Shaping a nanobody against an Azospirillum NTF2 family protein

A beta-sheet surface that mixes charged and greasy side chains is awkward to bind: a partner has to cover the nonpolar patches without leaving the charges buried and unpaired. That was the problem posed by this target, a nuclear transport factor 2 family protein from Azospirillum (possibly a single domain of it). All structures and binding effects described here were predicted by computer, and none was measured in a laboratory.

Target sequence: MWEQEQLALQCCERMSRRFYWLLDRHETDQILGMVHEACTWMRAGAPHTGHEAMRRIMDGRPRDVLGRHLVCNAVAGMTGPDEIEVTFDLLYQAAPKPAEPGGPALPQPARLLSGLDRYRREGGAWTLVFKEVPPLF

Starting nanobody: QVQLVESGGGLVQAGGSLRLSCAASGIISSSPSGAWYRQDPGKQRALVARISFLGITIYDDSVKGRFTISRDNAKNTVHLQMNSLKPEDTAVYYCNAIVSSKAPIYWGQGTQVTVSS

Residues are numbered sequentially along each chain, not by an antibody scheme. Each round mutated the current lead, initially the starting nanobody, and was compared with it.

Round 1 was p.Phe53Leu/p.Ala103Ile/p.Ile105Leu. In CDR2, Phe53 lay across target Val75, Ala76, Gly77, Thr79 and Glu85, its backbone hydrogen-bonded to Glu85. In CDR3, Ala103 grazed target Ala38, Arg120 and Val129, while Ile105 rested on target Thr40, Met42 and Phe130. The combination was predicted to be deleterious. No reliable binding pose emerged, so there were no new contacts to explain it.

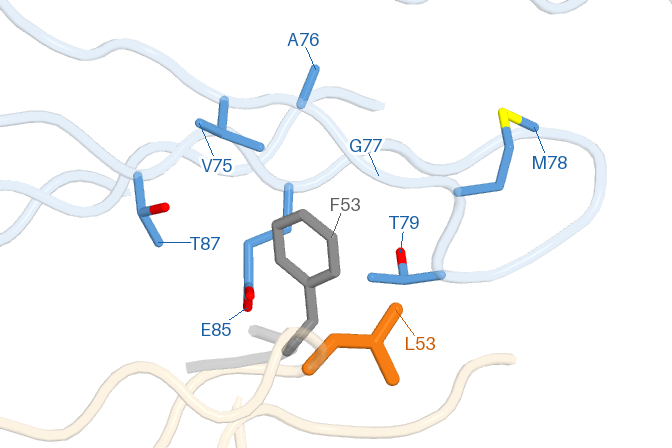
The p.Phe53Leu site near target Val75, Gly77, Thr79 and Glu85, with the old side chain gray, the new one orange and target residues blue. Each close-up shows one of several predicted models, with close polar atoms joined by dashes; a bond that most other predictions lack is treated as absent in the text.

Round 2 tried p.Ser52Arg/p.Phe53Leu, changing the same phenylalanine and the CDR2 serine that sat against target Thr87. This pair was also predicted to be deleterious, and the complex could not be modelled with confidence. Arginine may have been too long for a serine's place, though either mutation could have been responsible.

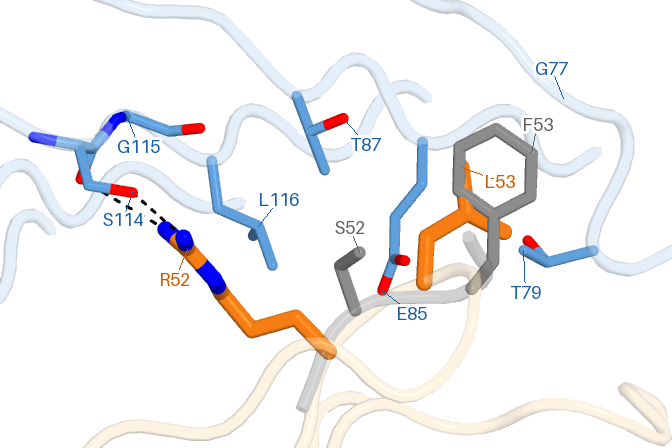
The p.Ser52Arg/p.Phe53Leu sites beside target Thr79, Glu85, Thr87 and Leu116.

In round 3, p.Ser52Val/p.Ile56Val replaced that serine along with a CDR2 isoleucine that only brushed target Thr87 and Ser114. The predicted effect was deleterious, with no dependable pose. Valine cannot hydrogen-bond through its side chain, a possible handicap so near target Glu85.

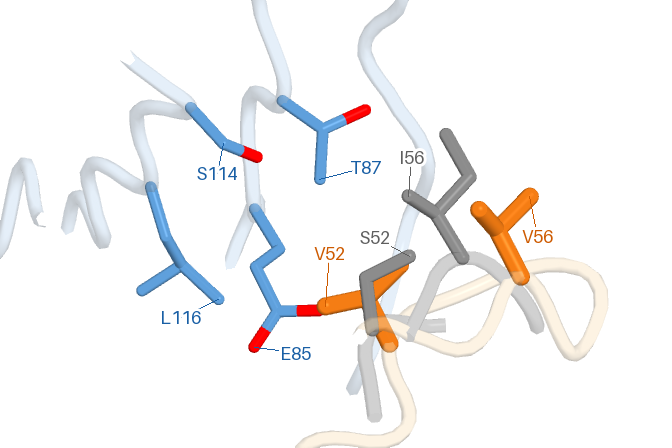
The p.Ser52Val/p.Ile56Val sites with target Glu85, Thr87, Ser114 and Leu116.

Round 4 was p.Ala103Ile/p.Pro104Gly. Ala103 had only its light contacts with target Ala38, Arg120 and Val129, and Pro104 skimmed target Ala38, Cys39, Thr40 and Val129. The pair was predicted to be beneficial and became the current lead. Ile103 now packed against target His36, Ala38, Arg120 and Val129, Gly104 made no lasting contact, and binder Arg50 lost its hydrogen bond to the backbone of target Glu132. The larger side chain plausibly filled space that alanine left empty. Since Ile103 had also appeared in round 1, it may have needed the glycine's flexibility, or been outweighed there by its companions.

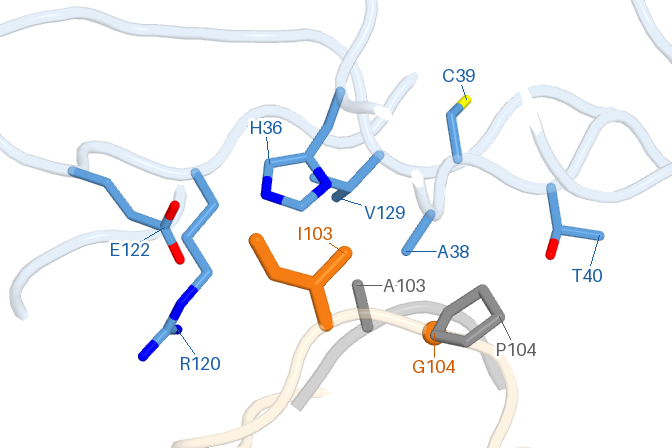
The p.Ala103Ile/p.Pro104Gly sites facing target His36, Ala38, Arg120 and Val129.

Round 5 made two CDR3 mutations, p.Ile98Met/p.Ile105Leu. Ile98 leaned on target Arg118, and Ile105 on target Thr40 and Phe130. These were predicted to be neutral and were not kept. Met98 reached target Phe130 as well as Arg118, while Leu105 traded target Thr40 for Met42. This patch seemed to accept nonpolar side chains of similar size about equally.

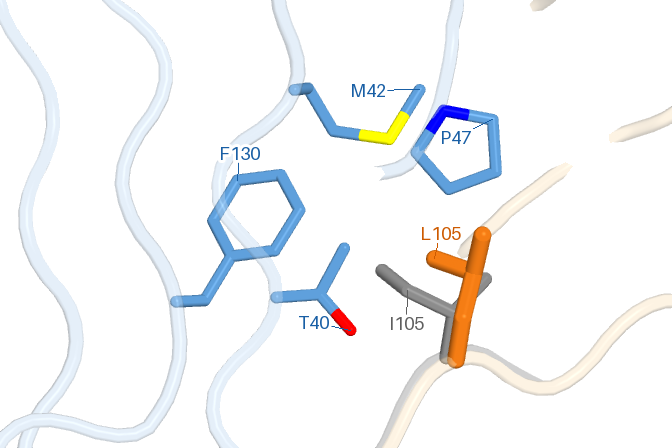
The p.Ile105Leu site over target Thr40, Met42 and Phe130.

Round 6 combined p.Ser29Glu/p.Phe53Leu/p.Ile103His. Ser29, in CDR1, hydrogen-bonded to the backbone of target Thr79, Phe53 still covered target Val75 to Gly77, Thr79 and Glu85, and Ile103 held its patch around target Val129. The set was predicted to be strongly deleterious and gave no trustworthy pose. A new negative charge near target Glu83 and Glu85 could have hurt, as could a polar ring in place of the packed isoleucine.

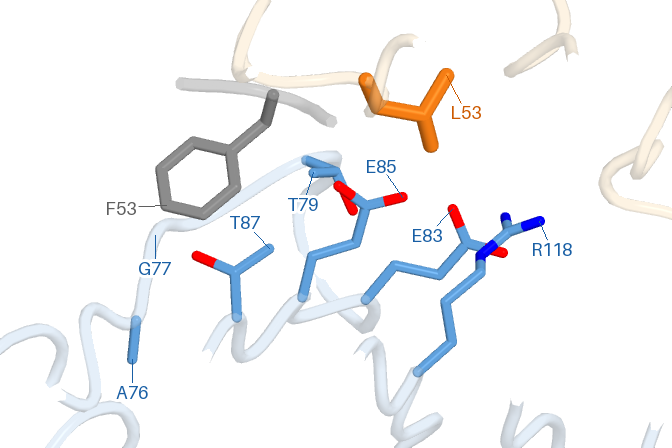
The p.Phe53Leu site with target Gly77, Thr79, Glu85 and Arg118.

Round 7 was p.Phe53Leu/p.Ser101Gly/p.Ile105Leu. Phe53 and Ile105 sat as before, and Ser101 in CDR3 hardly reached target Arg120. Together the mutations were predicted to be beneficial, and all were carried forward. Leu53 kept the backbone bond to target Glu85 but packed on target Thr79 and Arg118. The Gly101 backbone bonded to target Glu83, and Leu105 covered target Thr40, Met42 and Phe130.

CDR2 also resettled. Binder Ser33 lost its hydrogen bond to target Glu85, while binder Ser52 gained one and met target Leu116, and binder Leu54 moved from target Val75 to Gly77. Glycine may have let CDR3 adopt a shape that suited this arrangement. Leu53 had accompanied three losses, so its effect apparently depended on the other residues present.

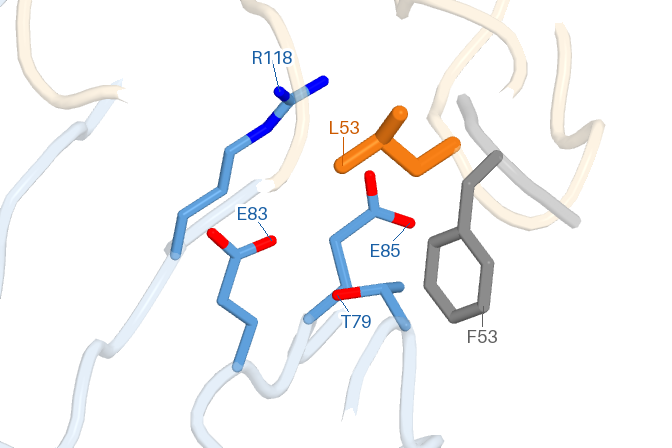
The p.Phe53Leu site near target Thr79, Glu83, Glu85 and Arg118, with the old binder laid onto the new pose.

Round 8 tested p.Ser52Arg/p.Leu54Gln. Ser52 had its new contacts with target Glu85 and Leu116, and Leu54 lay on target Gly77, Thr79 and Glu85, with a backbone bond to the last. The prediction was strongly deleterious, and no convincing pose was found. Crowding at 52 and lost nonpolar cover at 54 were both plausible causes.

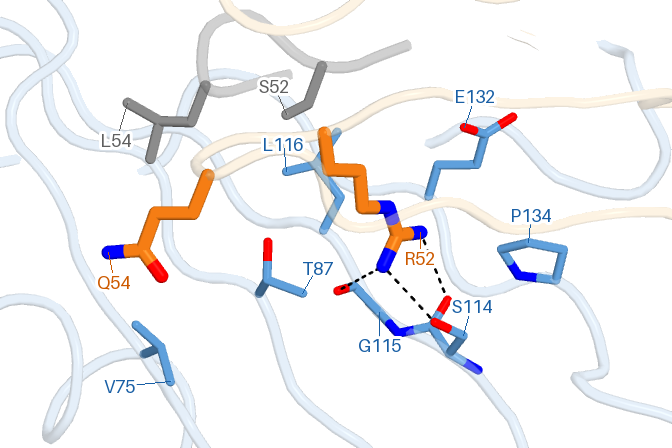
The p.Ser52Arg/p.Leu54Gln sites with target Val75, Thr87, Ser114 and Leu116.

Round 9 introduced p.Leu53Val/p.Ser100Tyr. Leu53 touched target Thr79 and Arg118, and Ser100 in CDR3 hydrogen-bonded to target Glu83. This was predicted to be deleterious. Val53 kept the backbone bond and packed on target Gly77, Thr79 and Glu85, but no longer on Arg118, while Tyr100 merely grazed target Glu83. Binder Ser52 lost its hold on target Glu85 and Leu116, and binder Ser33 bonded to Glu85 again. The pair seemed to undo part of the round 7 arrangement.

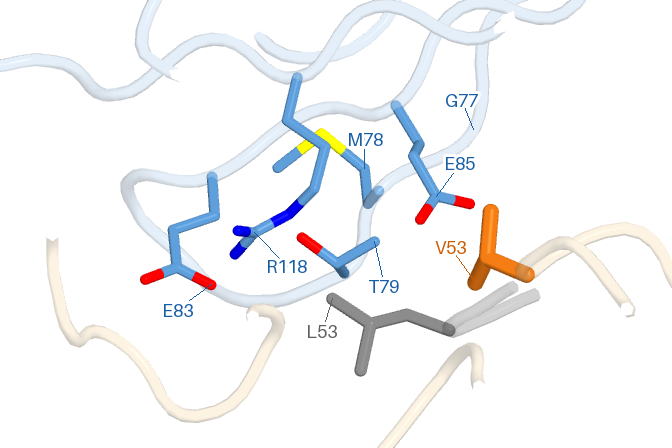
The p.Leu53Val site beside target Gly77, Thr79, Glu85 and Arg118.

Round 10 was p.Pro32Ile/p.Val99Ile, in CDR1 and CDR3 respectively, where neither old residue had a persistent target contact. The pair was predicted to be strongly beneficial and became the current lead. Ile32 still made no steady contact, and Ile99 gained a backbone hydrogen bond to target Arg118. The contacts hardly explained so large a gain. Better support for the loops' bound shape was one possibility.

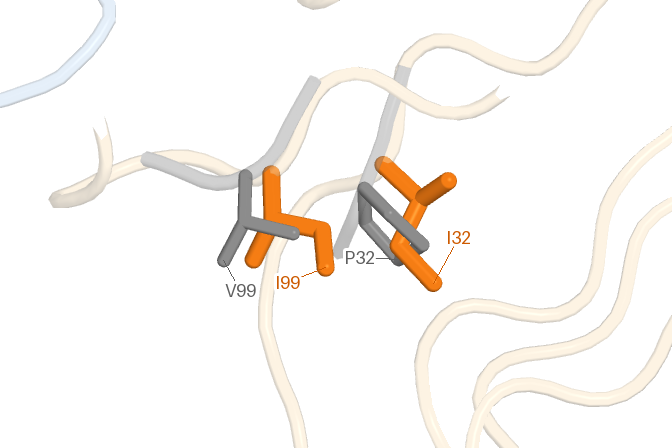
The p.Pro32Ile/p.Val99Ile sites, with no target residue close enough to be drawn.

In round 11, p.Ser52Tyr/p.Lys102Glu altered the serine next to target Glu85 and Leu116, and a CDR3 lysine whose backbone bonded to target Arg118. The mutations were predicted to be strongly deleterious, leaving no credible pose. Tyrosine may not have fitted, and the charge reversal may have been unwelcome near the target's glutamates.

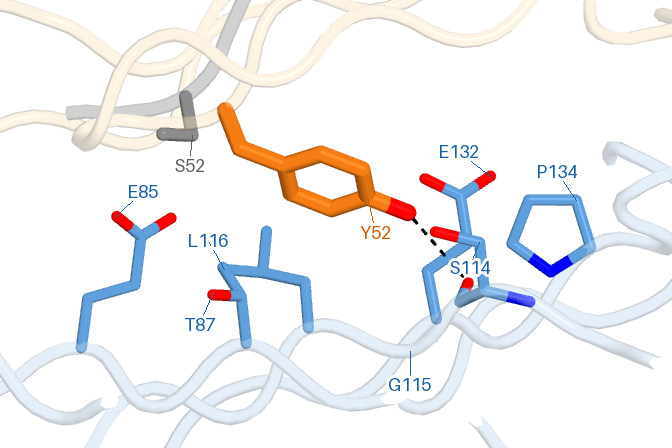
The p.Ser52Tyr site among target Glu85, Thr87, Ser114 and Leu116.

Round 12 tried p.Arg50Ile/p.Leu54Asn. Arg50, in CDR2, formed a salt bridge with target Glu132, and Leu54 covered target Gly77, Thr79 and Glu85. Here too the predicted effect was strongly deleterious and the pose unresolved. Isoleucine could not pair with the glutamate, and asparagine offered less nonpolar surface, but their effects could not be separated.

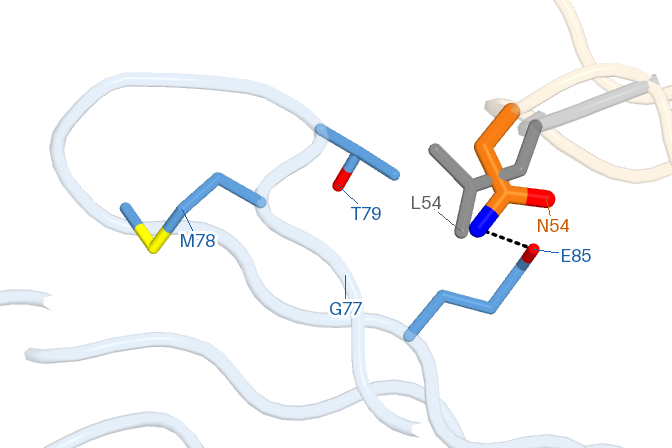
The p.Leu54Asn site against target Gly77, Met78, Thr79 and Glu85.

Round 13 was p.Ile28Thr/p.Ser33Gly/p.Ile58Leu. The two CDR1 residues had no stable target contact, and Ile58 in CDR2 lightly touched target Ser114 and Pro134. The set was predicted to be neutral, and the current lead stayed. Thr28 and Gly33 made no steady contact either, Leu58 packed on target Ser114 and Pro134, and binder Arg50 met target Leu116. Binder Ile99 lost its bond to target Arg118 at no net cost, another reason to doubt that this bond alone explained round 10.

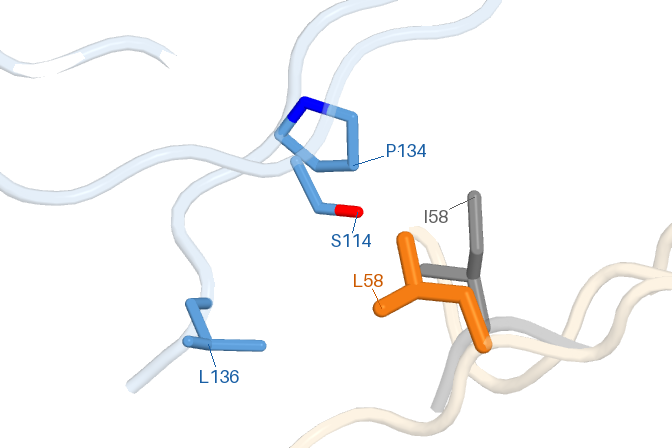
The p.Ile58Leu site near target Ser114, Pro134 and Leu136.

Round 14 paired p.Ser52Arg/p.Leu54Asn, replacing two residues that both hydrogen-bonded to target Glu85, the serine also touching target Leu116 and the leucine target Gly77 and Thr79. It was predicted to be strongly deleterious. Arg52 did form a salt bridge with target Glu85 and packed on target Thr87 and Leu116, but Asn54 kept only target Thr79. The backbones of binder residues 53 and 54 both lost their bonds to Glu85, and binder Ile56 left Thr87. The salt bridge apparently could not make up for a loosened loop.

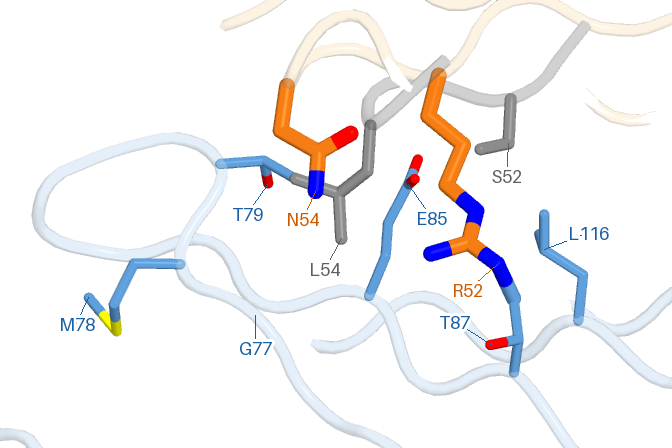
The p.Ser52Arg/p.Leu54Asn sites with target Thr79, Glu85, Thr87 and Leu116.

Round 15 was p.Ser31Pro/p.Ser52Thr/p.Leu53Phe. Ser31 in CDR1 had no regular target contact, Ser52 engaged target Glu85 and Leu116, and Leu53 packed on target Thr79 and Arg118. The outcome was predicted to be neutral, so nothing was kept. Pro31 likewise made no steady contact, Thr52 preserved the hydrogen bond to Glu85, and Phe53 reproduced the leucine's contacts, although binder Ser100 lost a bond to the backbone of target Thr79. A small hydroxyl-bearing residue seemed to be what position 52 needed, while 53 could take either hydrophobe.

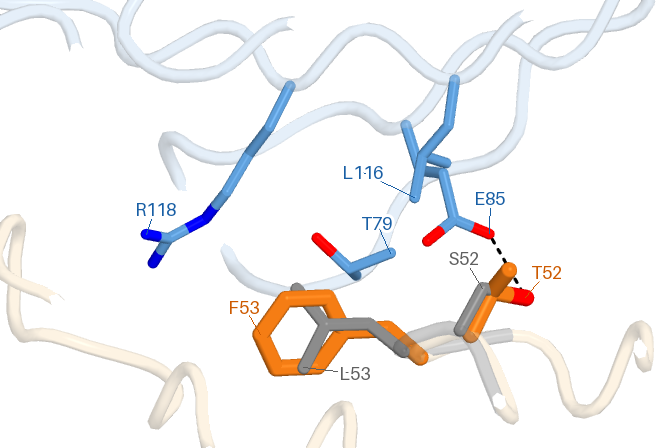
The p.Ser52Thr/p.Leu53Phe sites beside target Thr79, Glu85, Leu116 and Arg118.

Round 16 tested p.Ile58Tyr/p.Gly101Ser. Ile58 brushed target Ser114 and Pro134, and the Gly101 backbone bonded to target Glu83. The pair was predicted to be deleterious. Tyr58 packed on Ser114 and Pro134 and bonded to the backbone of target Pro135, while the Ser101 backbone bonded to target Glu83 and Arg120. However, binder Ile99 and Lys102 both lost their backbone bonds to target Arg118. Serine may have reshaped CDR3, though the tyrosine could not be ruled out.

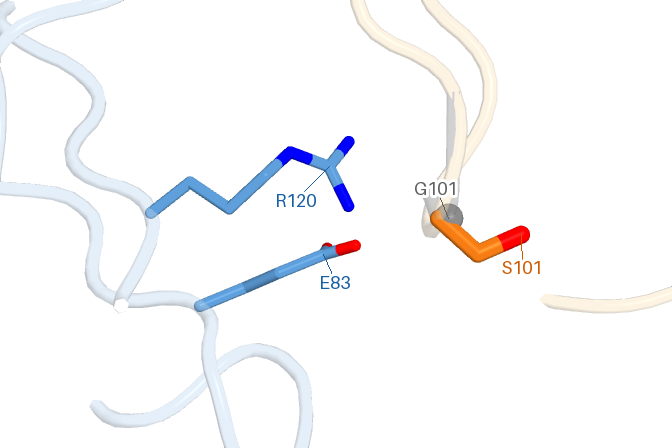
The p.Gly101Ser site between target Glu83 and Arg120.

The best design overall came from round 10 and carried p.Pro32Ile/p.Phe53Leu/p.Val99Ile/p.Ser101Gly/p.Ala103Ile/p.Pro104Gly/p.Ile105Leu. Together these were predicted to be strongly beneficial relative to the start, with a confidently modelled interface.

Final nanobody: QVQLVESGGGLVQAGGSLRLSCAASGIISSSISGAWYRQDPGKQRALVARISLLGITIYDDSVKGRFTISRDNAKNTVHLQMNSLKPEDTAVYYCNAIISGKIGLYWGQGTQVTVSS

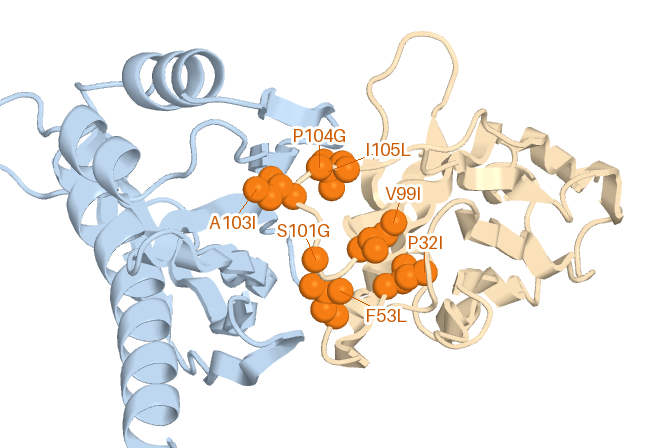
The whole final complex, with the target pale blue, the binder pale orange and the side chains that differ from the start as orange spheres.

Every round changed several residues, so the preferences at single positions were inferences. In CDR2, the predictions favored serine or threonine at 52, leucine or phenylalanine at 53 and leucine at 54, together holding target Glu85 through hydroxyl and backbone bonds. They also favored keeping binder Arg50 opposite target Glu132. In CDR3, they favored Ser100 and Gly101 against target Glu83, a backbone placed to bond with target Arg118, and Ile103 followed by Gly104 at the patch around target Val129. Medium-sized hydrophobes at 98 and 105 covered target Phe130, and isoleucines at 32 and 99 seemed to help indirectly. Framework Tyr37 and Trp107, never varied, lay on target Met42.

The combinations predicted to bind worse included those with bulky or purely nonpolar residues at 52, polar amides at 54, tyrosine at 58 or 100, histidine at 103, or glutamate at 29 or 102. Overall, the predictions favored small residues where the loops met the target's glutamates, with nonpolar packing around them, over larger side chains that added a contact while the backbone lost its hold.